Q: The target is an Hsp20/alpha crystallin family protein: MTVFLFSAPRQVAEWSPAVDIYRTVNGWILKFDLAGVRLEDVHVHFGKRCVKLSGVRRDSMLEDFCTHYSMEITYSRFERTVDLPEDLDAVKSRLEYQDGILLVRITRREEKTNE

The starting nanobody, numbered sequentially along its chain, is: QVQLQESGGGLVQAGGSLRLSCAASGSSVSKYVVDWDRQAPGKQRELVATIARGGITLYADSVKGRFTISRDNAKNTVYLQMNSLKPEDTAVYYCNAADELDLSEDDDYWGQGTQVTVSS

Co-folded model of the target and the binder:
């Protein structure tokens, strides 16, 4: 009787989500591929000149009596920092998460300094 | 069309907590992206937190881990729980509601603002 024993998956490499960055007339759109990530596990923060994305992609496979045959999907904590060439102090942001795609839309506010 | 009323501001000692409320009327708050912005004297208005229509949230790094935005659809209200307050959090806080499909500020709905003052 031969038992296939795989060690538990390990932190071989952290997953870094792919991102497309669009420059718009008055700002930016960041499109993150977060396939398989649950909404409650997504966290977004703005730094001065960056957008920081973090979270975890969980493996929801619950089959107790199978072994790994070929594994290409990374299930781990993830972080991605997207640096932008301008300050994000005075911006408006819109977030949409659908079908594993996170859209972060960034628009410059029209701010008037006192003169 | 939605009307917004902020409440919950006031004077608090550093390290204290406040909860701001943004009560909506005229429409369901769940139809909108809701932001909390703040503006301190002599500074530009800045984004503090956002809750999207689907519930995803975003925070400025300056409030990360201290502030929490949430939505209660039954009360038609968005909250900002502010913990571990610092003097630099002193500002007028505004809630803003925008249609999820519209990125223009021209169509946004704003509350009147509520003052938060954090003494050292």

A: Every structure and binding outcome here comes from prediction, and none from measurement.

Q: Does the binder mutation L58I improve affinity for the target?

A: No, predicted affinity drops sharply. L58 in CDR2 rests against the target's V44, F46 and L95, while the isoleucine variant has no reliable pose. Branching closer to the backbone may fit this hydrophobic patch poorly.

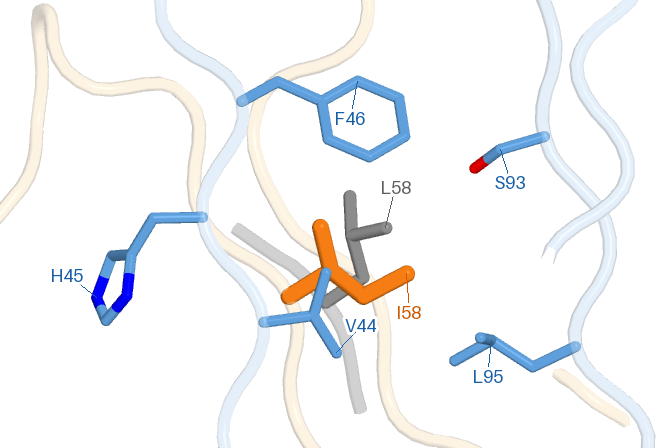
L58I near target V44, F46 and L95, with the old side chain gray, the new one orange and target residues blue. Dashes in these pictures mark polar contacts in a single prediction; the text goes by what most predictions agree on, which may be fewer bonds.

Q: Where does D35W belong: stronger binder, weaker binder or no change?

A: A much weaker binder, as modelled. D35 in CDR1 only grazes target K92 and S93, and tryptophan leaves the complex uncertain. Added bulk or lost negative charge could be responsible.

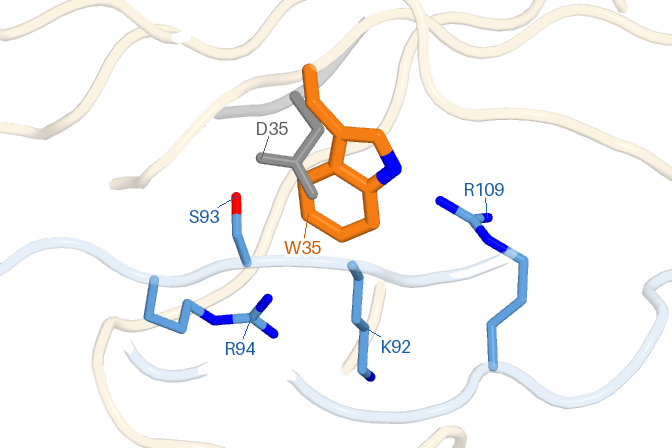
D35W beside target K92, S93, R94 and R109.

Q: Would D108Y be a gain or a loss for binding?

A: A large predicted loss. D108 in CDR3 forms a salt bridge with target K92. Neutral tyrosine cannot replace that pairing, and no convincing pose emerges.

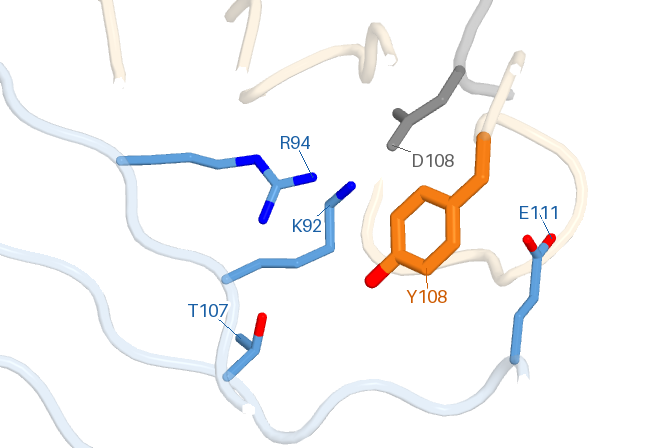
D108Y with target K92 and R94.

Q: Do L58F and E105D together improve affinity?

A: No, computed affinity falls steeply. Binder L58 contacts the hydrophobic patch, and E105 in CDR3 pairs with target R109. With a larger ring and a shorter acid, the binder cannot be placed reliably, and this round cannot separate their effects.

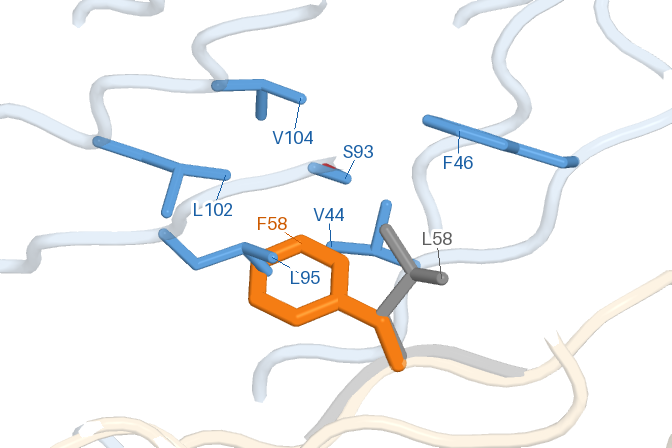
L58F laid onto the earlier pose, near target V44, F46 and L95.

Q: How would you sort A52S with Y59A: stronger, weaker or unchanged?

A: Much weaker in the prediction. In CDR2, A52 touches target L95, while Y59 leans on target H45 and makes backbone hydrogen bonds with V44 and F46. The variant has no dependable pose, perhaps because of serine's polarity or the missing ring.

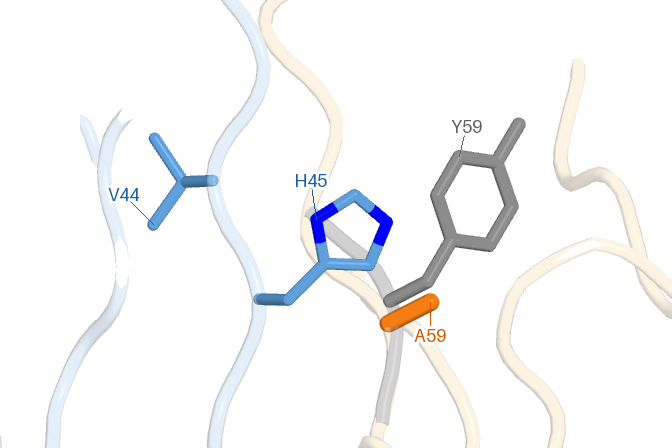
Y59A beside target V44 and H45.

Q: Is I56Y with L103R a gain or a loss?

A: A heavy modelled loss. I56 in CDR2 nestles against target L39, V42 and L95, and L103 in CDR3 lies against target R94. The binding mode becomes unclear: tyrosine may crowd the patch, or arginine may repel R94.

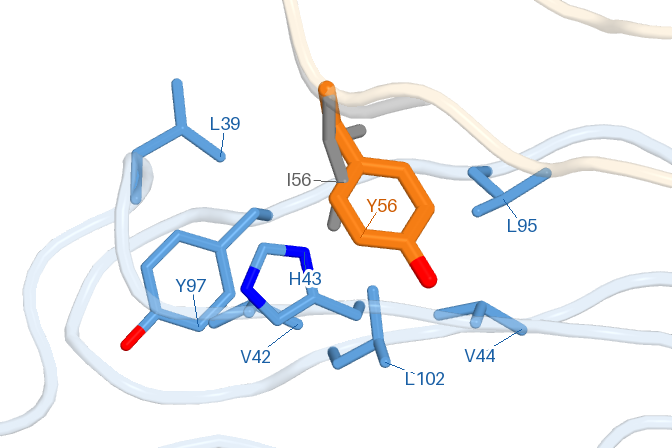
I56Y laid onto the earlier pose, near target L39, V42 and L95.

Q: Can you tell me whether D108A improves affinity?

A: No, expected affinity drops greatly. The salt bridge to target K92 goes, along with any trustworthy pose. Since small and large neutral replacements both fail, the charge probably matters.

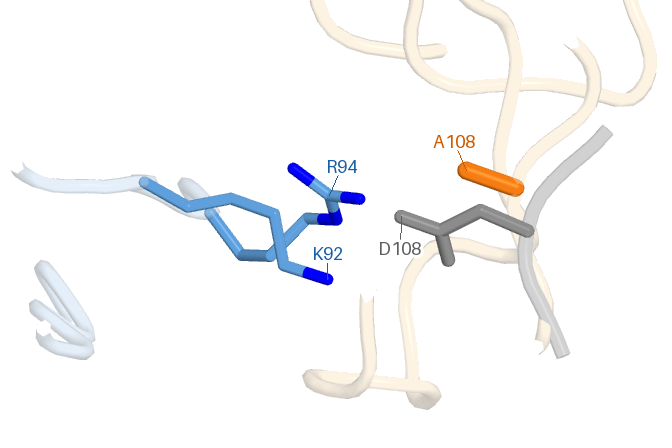
D108A with target K92 and R94.

Q: Which bin takes G54S: stronger, weaker or no change?

A: A far stronger predicted binder, which replaces the starting design as the current lead. Glycine and serine at this CDR2 position both just brush target L39, so the contacts do not explain the gain.

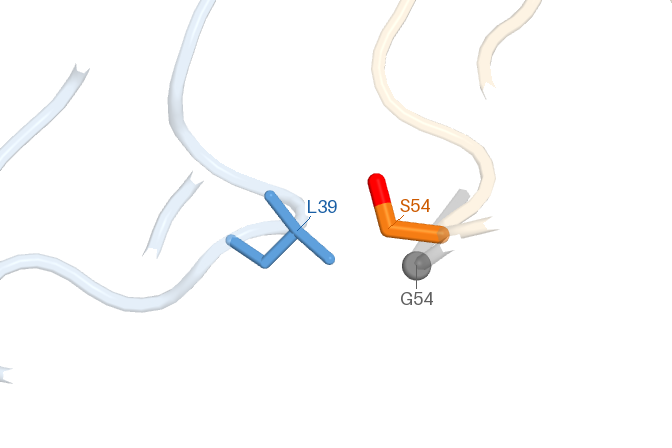
G54S beside target L39.

Q: On that lead, would S54T with E105G be a gain or a loss?

A: A large computed loss. Threonine skims target L39 as serine does. Binder E105 now only grazes target E110, and glycine there grazes K92 instead. Elsewhere, framework D61 loses its packing against target F46 and G47, suggesting a shift that either mutation could cause.

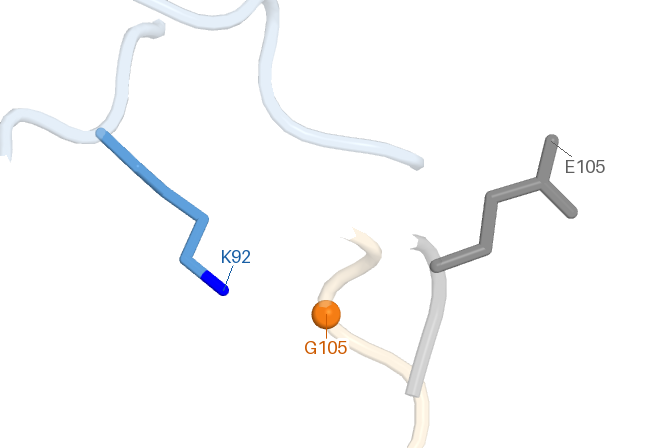
E105G near target K92, with the old binder laid onto the new pose.

Q: Does D102S raise affinity?

A: No, predicted affinity falls a long way. D102 in CDR3 lightly touches target R94, whereas serine keeps no stable contact, and framework W110 comes away from target R109. The acid may help position the loop over this basic surface.

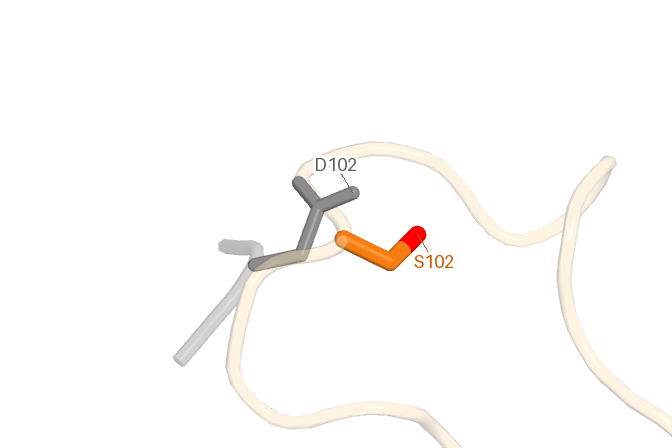
D102S, with the old binder laid onto the new pose and no target residue close enough to draw.

Q: Is the binder stronger, weaker or unchanged with T50L and A52Y?

A: Far weaker, as modelled. Both CDR2 residues sit at the edge of target L95 in the current lead, with T50 also near target S93. Enlarging both leaves no reliable pose, possibly through crowding.

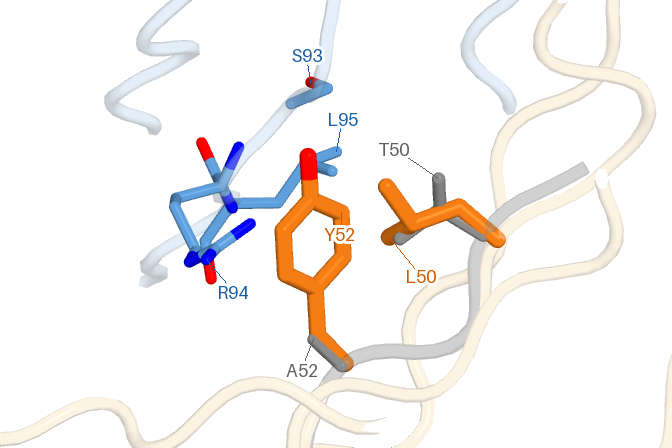
T50L and A52Y laid onto the earlier pose, near target S93, R94 and L95.

Q: And T50K with S54N, gain or loss?

A: A major predicted loss. Binder T50 has faint contact with target S93 and L95, as does binder S54 with L39. The variant has no settled placement, and those slight contacts single out neither mutation.

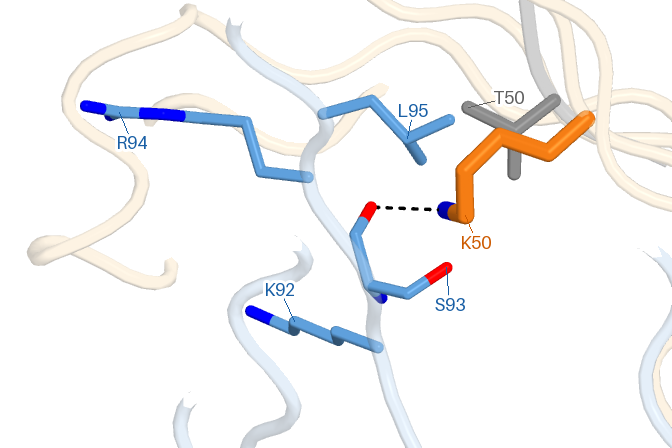
T50K with target K92, S93, R94 and L95.

Q: Does Y59I improve affinity?

A: No, computed affinity drops sharply. Isoleucine keeps both the backbone hydrogen bonds to target V44 and F46 and the contact with H45, so the contacts leave this loss unexplained.

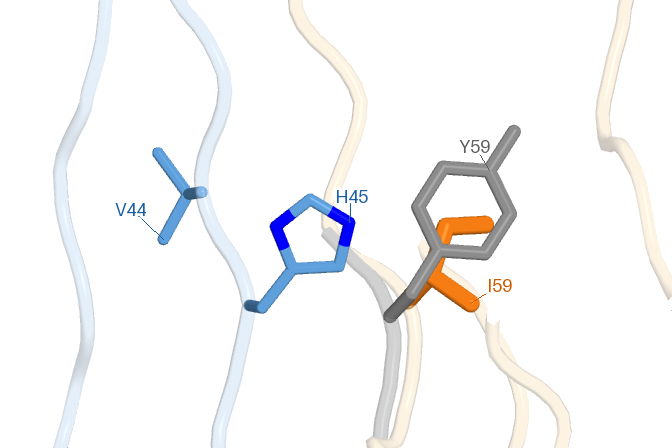
Y59I beside target V44 and H45.

Q: Sort E105D on its own: stronger, weaker or no change.

A: Stronger in the prediction, and it joins G54S in the current lead. Where glutamate merely brushes target E110, aspartate forms salt bridges with K92 and R109 and rests against R109. The shorter side chain seems to place its charge better. That points to L58F in the earlier pairing, although that design lacks G54S.

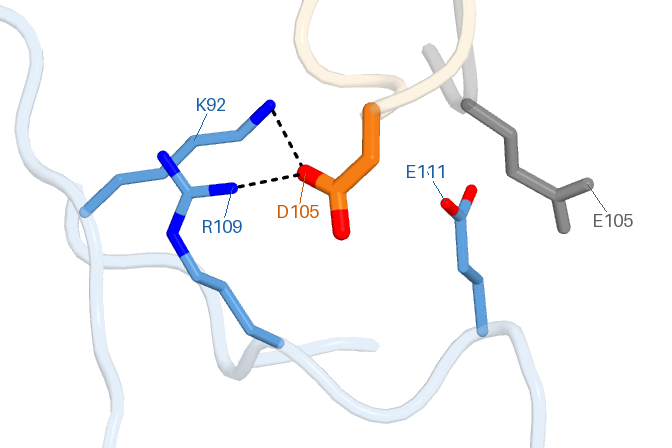
E105D near target K92 and R109, with the old binder laid onto the new pose.

Q: Would E100L be a gain or a loss?

A: A large expected loss. E100 in CDR3 has only glancing contact with target R94 and L95, yet leucine leaves the pose in doubt. Removing an acid may weaken attraction to the basic surface.

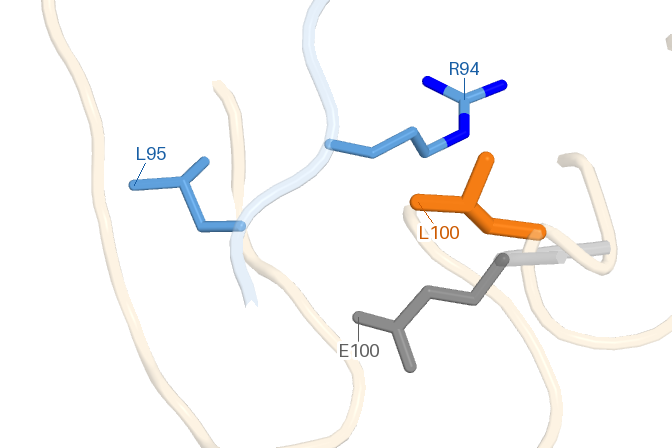
E100L laid onto the earlier pose, near target R94 and L95.

Q: Does T50K alone improve affinity?

A: No, modelled affinity plunges even without S54N. Threonine's light contact with target S93 and L95 gives way to an uncertain complex. Lysine may be too long here, or repelled by target R94.

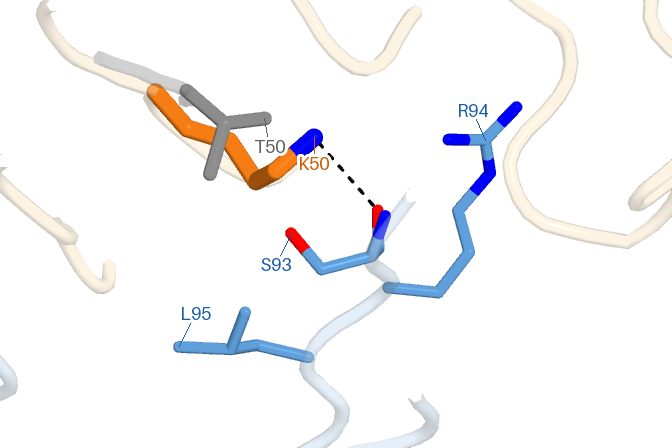
T50K beside target S93, R94 and L95.

Q: Where does V33A with A98G fall: stronger, weaker or unchanged?

A: A stronger predicted binder, so both enter the current lead. Position 33 in CDR1 still rests on target R94, and position 98 in CDR3 still grazes it. Binder D108 gains a salt bridge with R94, while binder I56 trades target Y97 for V42. Smaller side chains may give R94 room to reach the acid, but neither mutation can be credited alone.

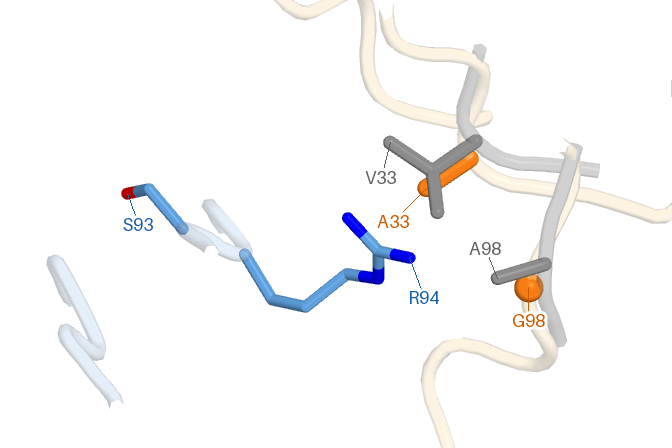
V33A and A98G with target S93 and R94.

Q: Is A52L a gain or a loss?

A: A severe computed loss. Binder A52 sits against target L95, and leucine yields no credible pose. Space seems tight, which also fits the round containing A52Y.

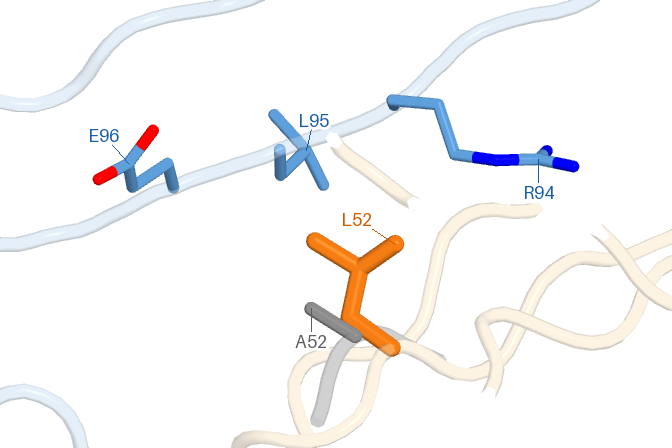
A52L beside target R94, L95 and E96.

Q: Do I56L and S104N improve affinity?

A: No, predicted affinity is about steady, so the current lead stays. Leucine keeps target V42 and L95 but loses L39. In CDR3, S104's backbone hydrogen bond to target K92 fades to a slight touch with asparagine, and D105 stops packing against target R109. These contacts appear dispensable in this combination.

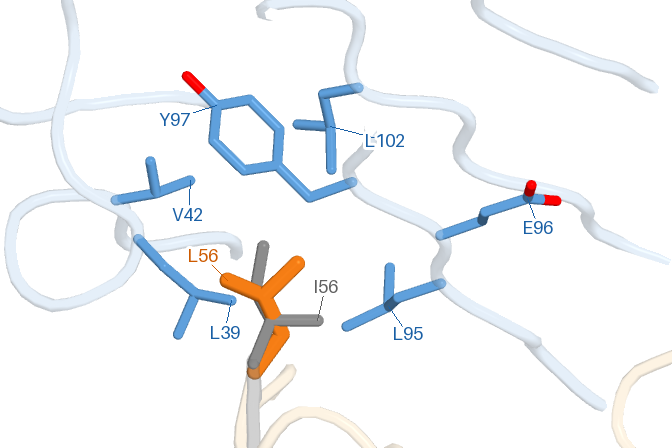
I56L near target L39, V42 and L95.

Q: Which design is best overall?

A: The one carrying V33A, G54S, A98G and E105D. It is predicted to bind far better than the start, with a confidently modelled interface.

Its sequence is: QVQLQESGGGLVQAGGSLRLSCAASGSSVSKYAVDWDRQAPGKQRELVATIARSGITLYADSVKGRFTISRDNAKNTVYLQMNSLKPEDTAVYYCNAGDELDLSDDDDYWGQGTQVTVSS

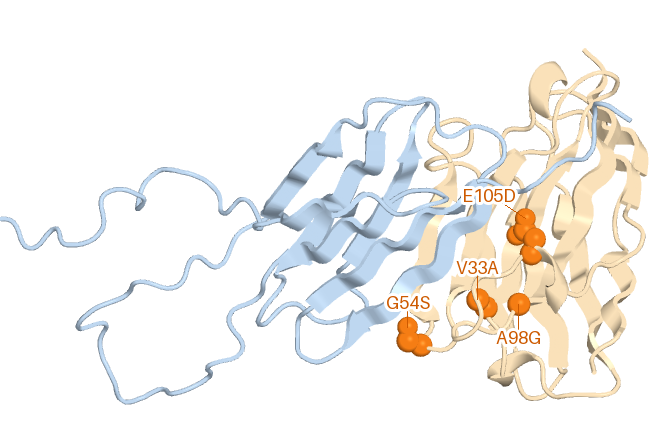
The whole final complex, with the target pale blue, the binder pale orange and side chains that differ from the start as orange spheres.

Q: What does this target want from a binder?

A: The predictions favor aliphatic CDR2 side chains on its hydrophobic patch: a small A52 against target L95, isoleucine or perhaps leucine at 56, and L58 across target V44, F46 and L95. Alongside, binder Y59 and D61 make backbone hydrogen bonds to the target's V44 to F46 strand, and D61 also pairs with target K52. Tyrosine is preferred at binder position 59 and serine at 54, for reasons the contacts do not reveal.

They also favor acids facing the target's K92, R94 and R109, supplied by binder D35, D37, D105 and D108, with small residues at 33 and 98 together. They disfavor neutral replacements for binder D35, E100, D102 or D108, lysine at 50, bulk at 52 and reshaping L58.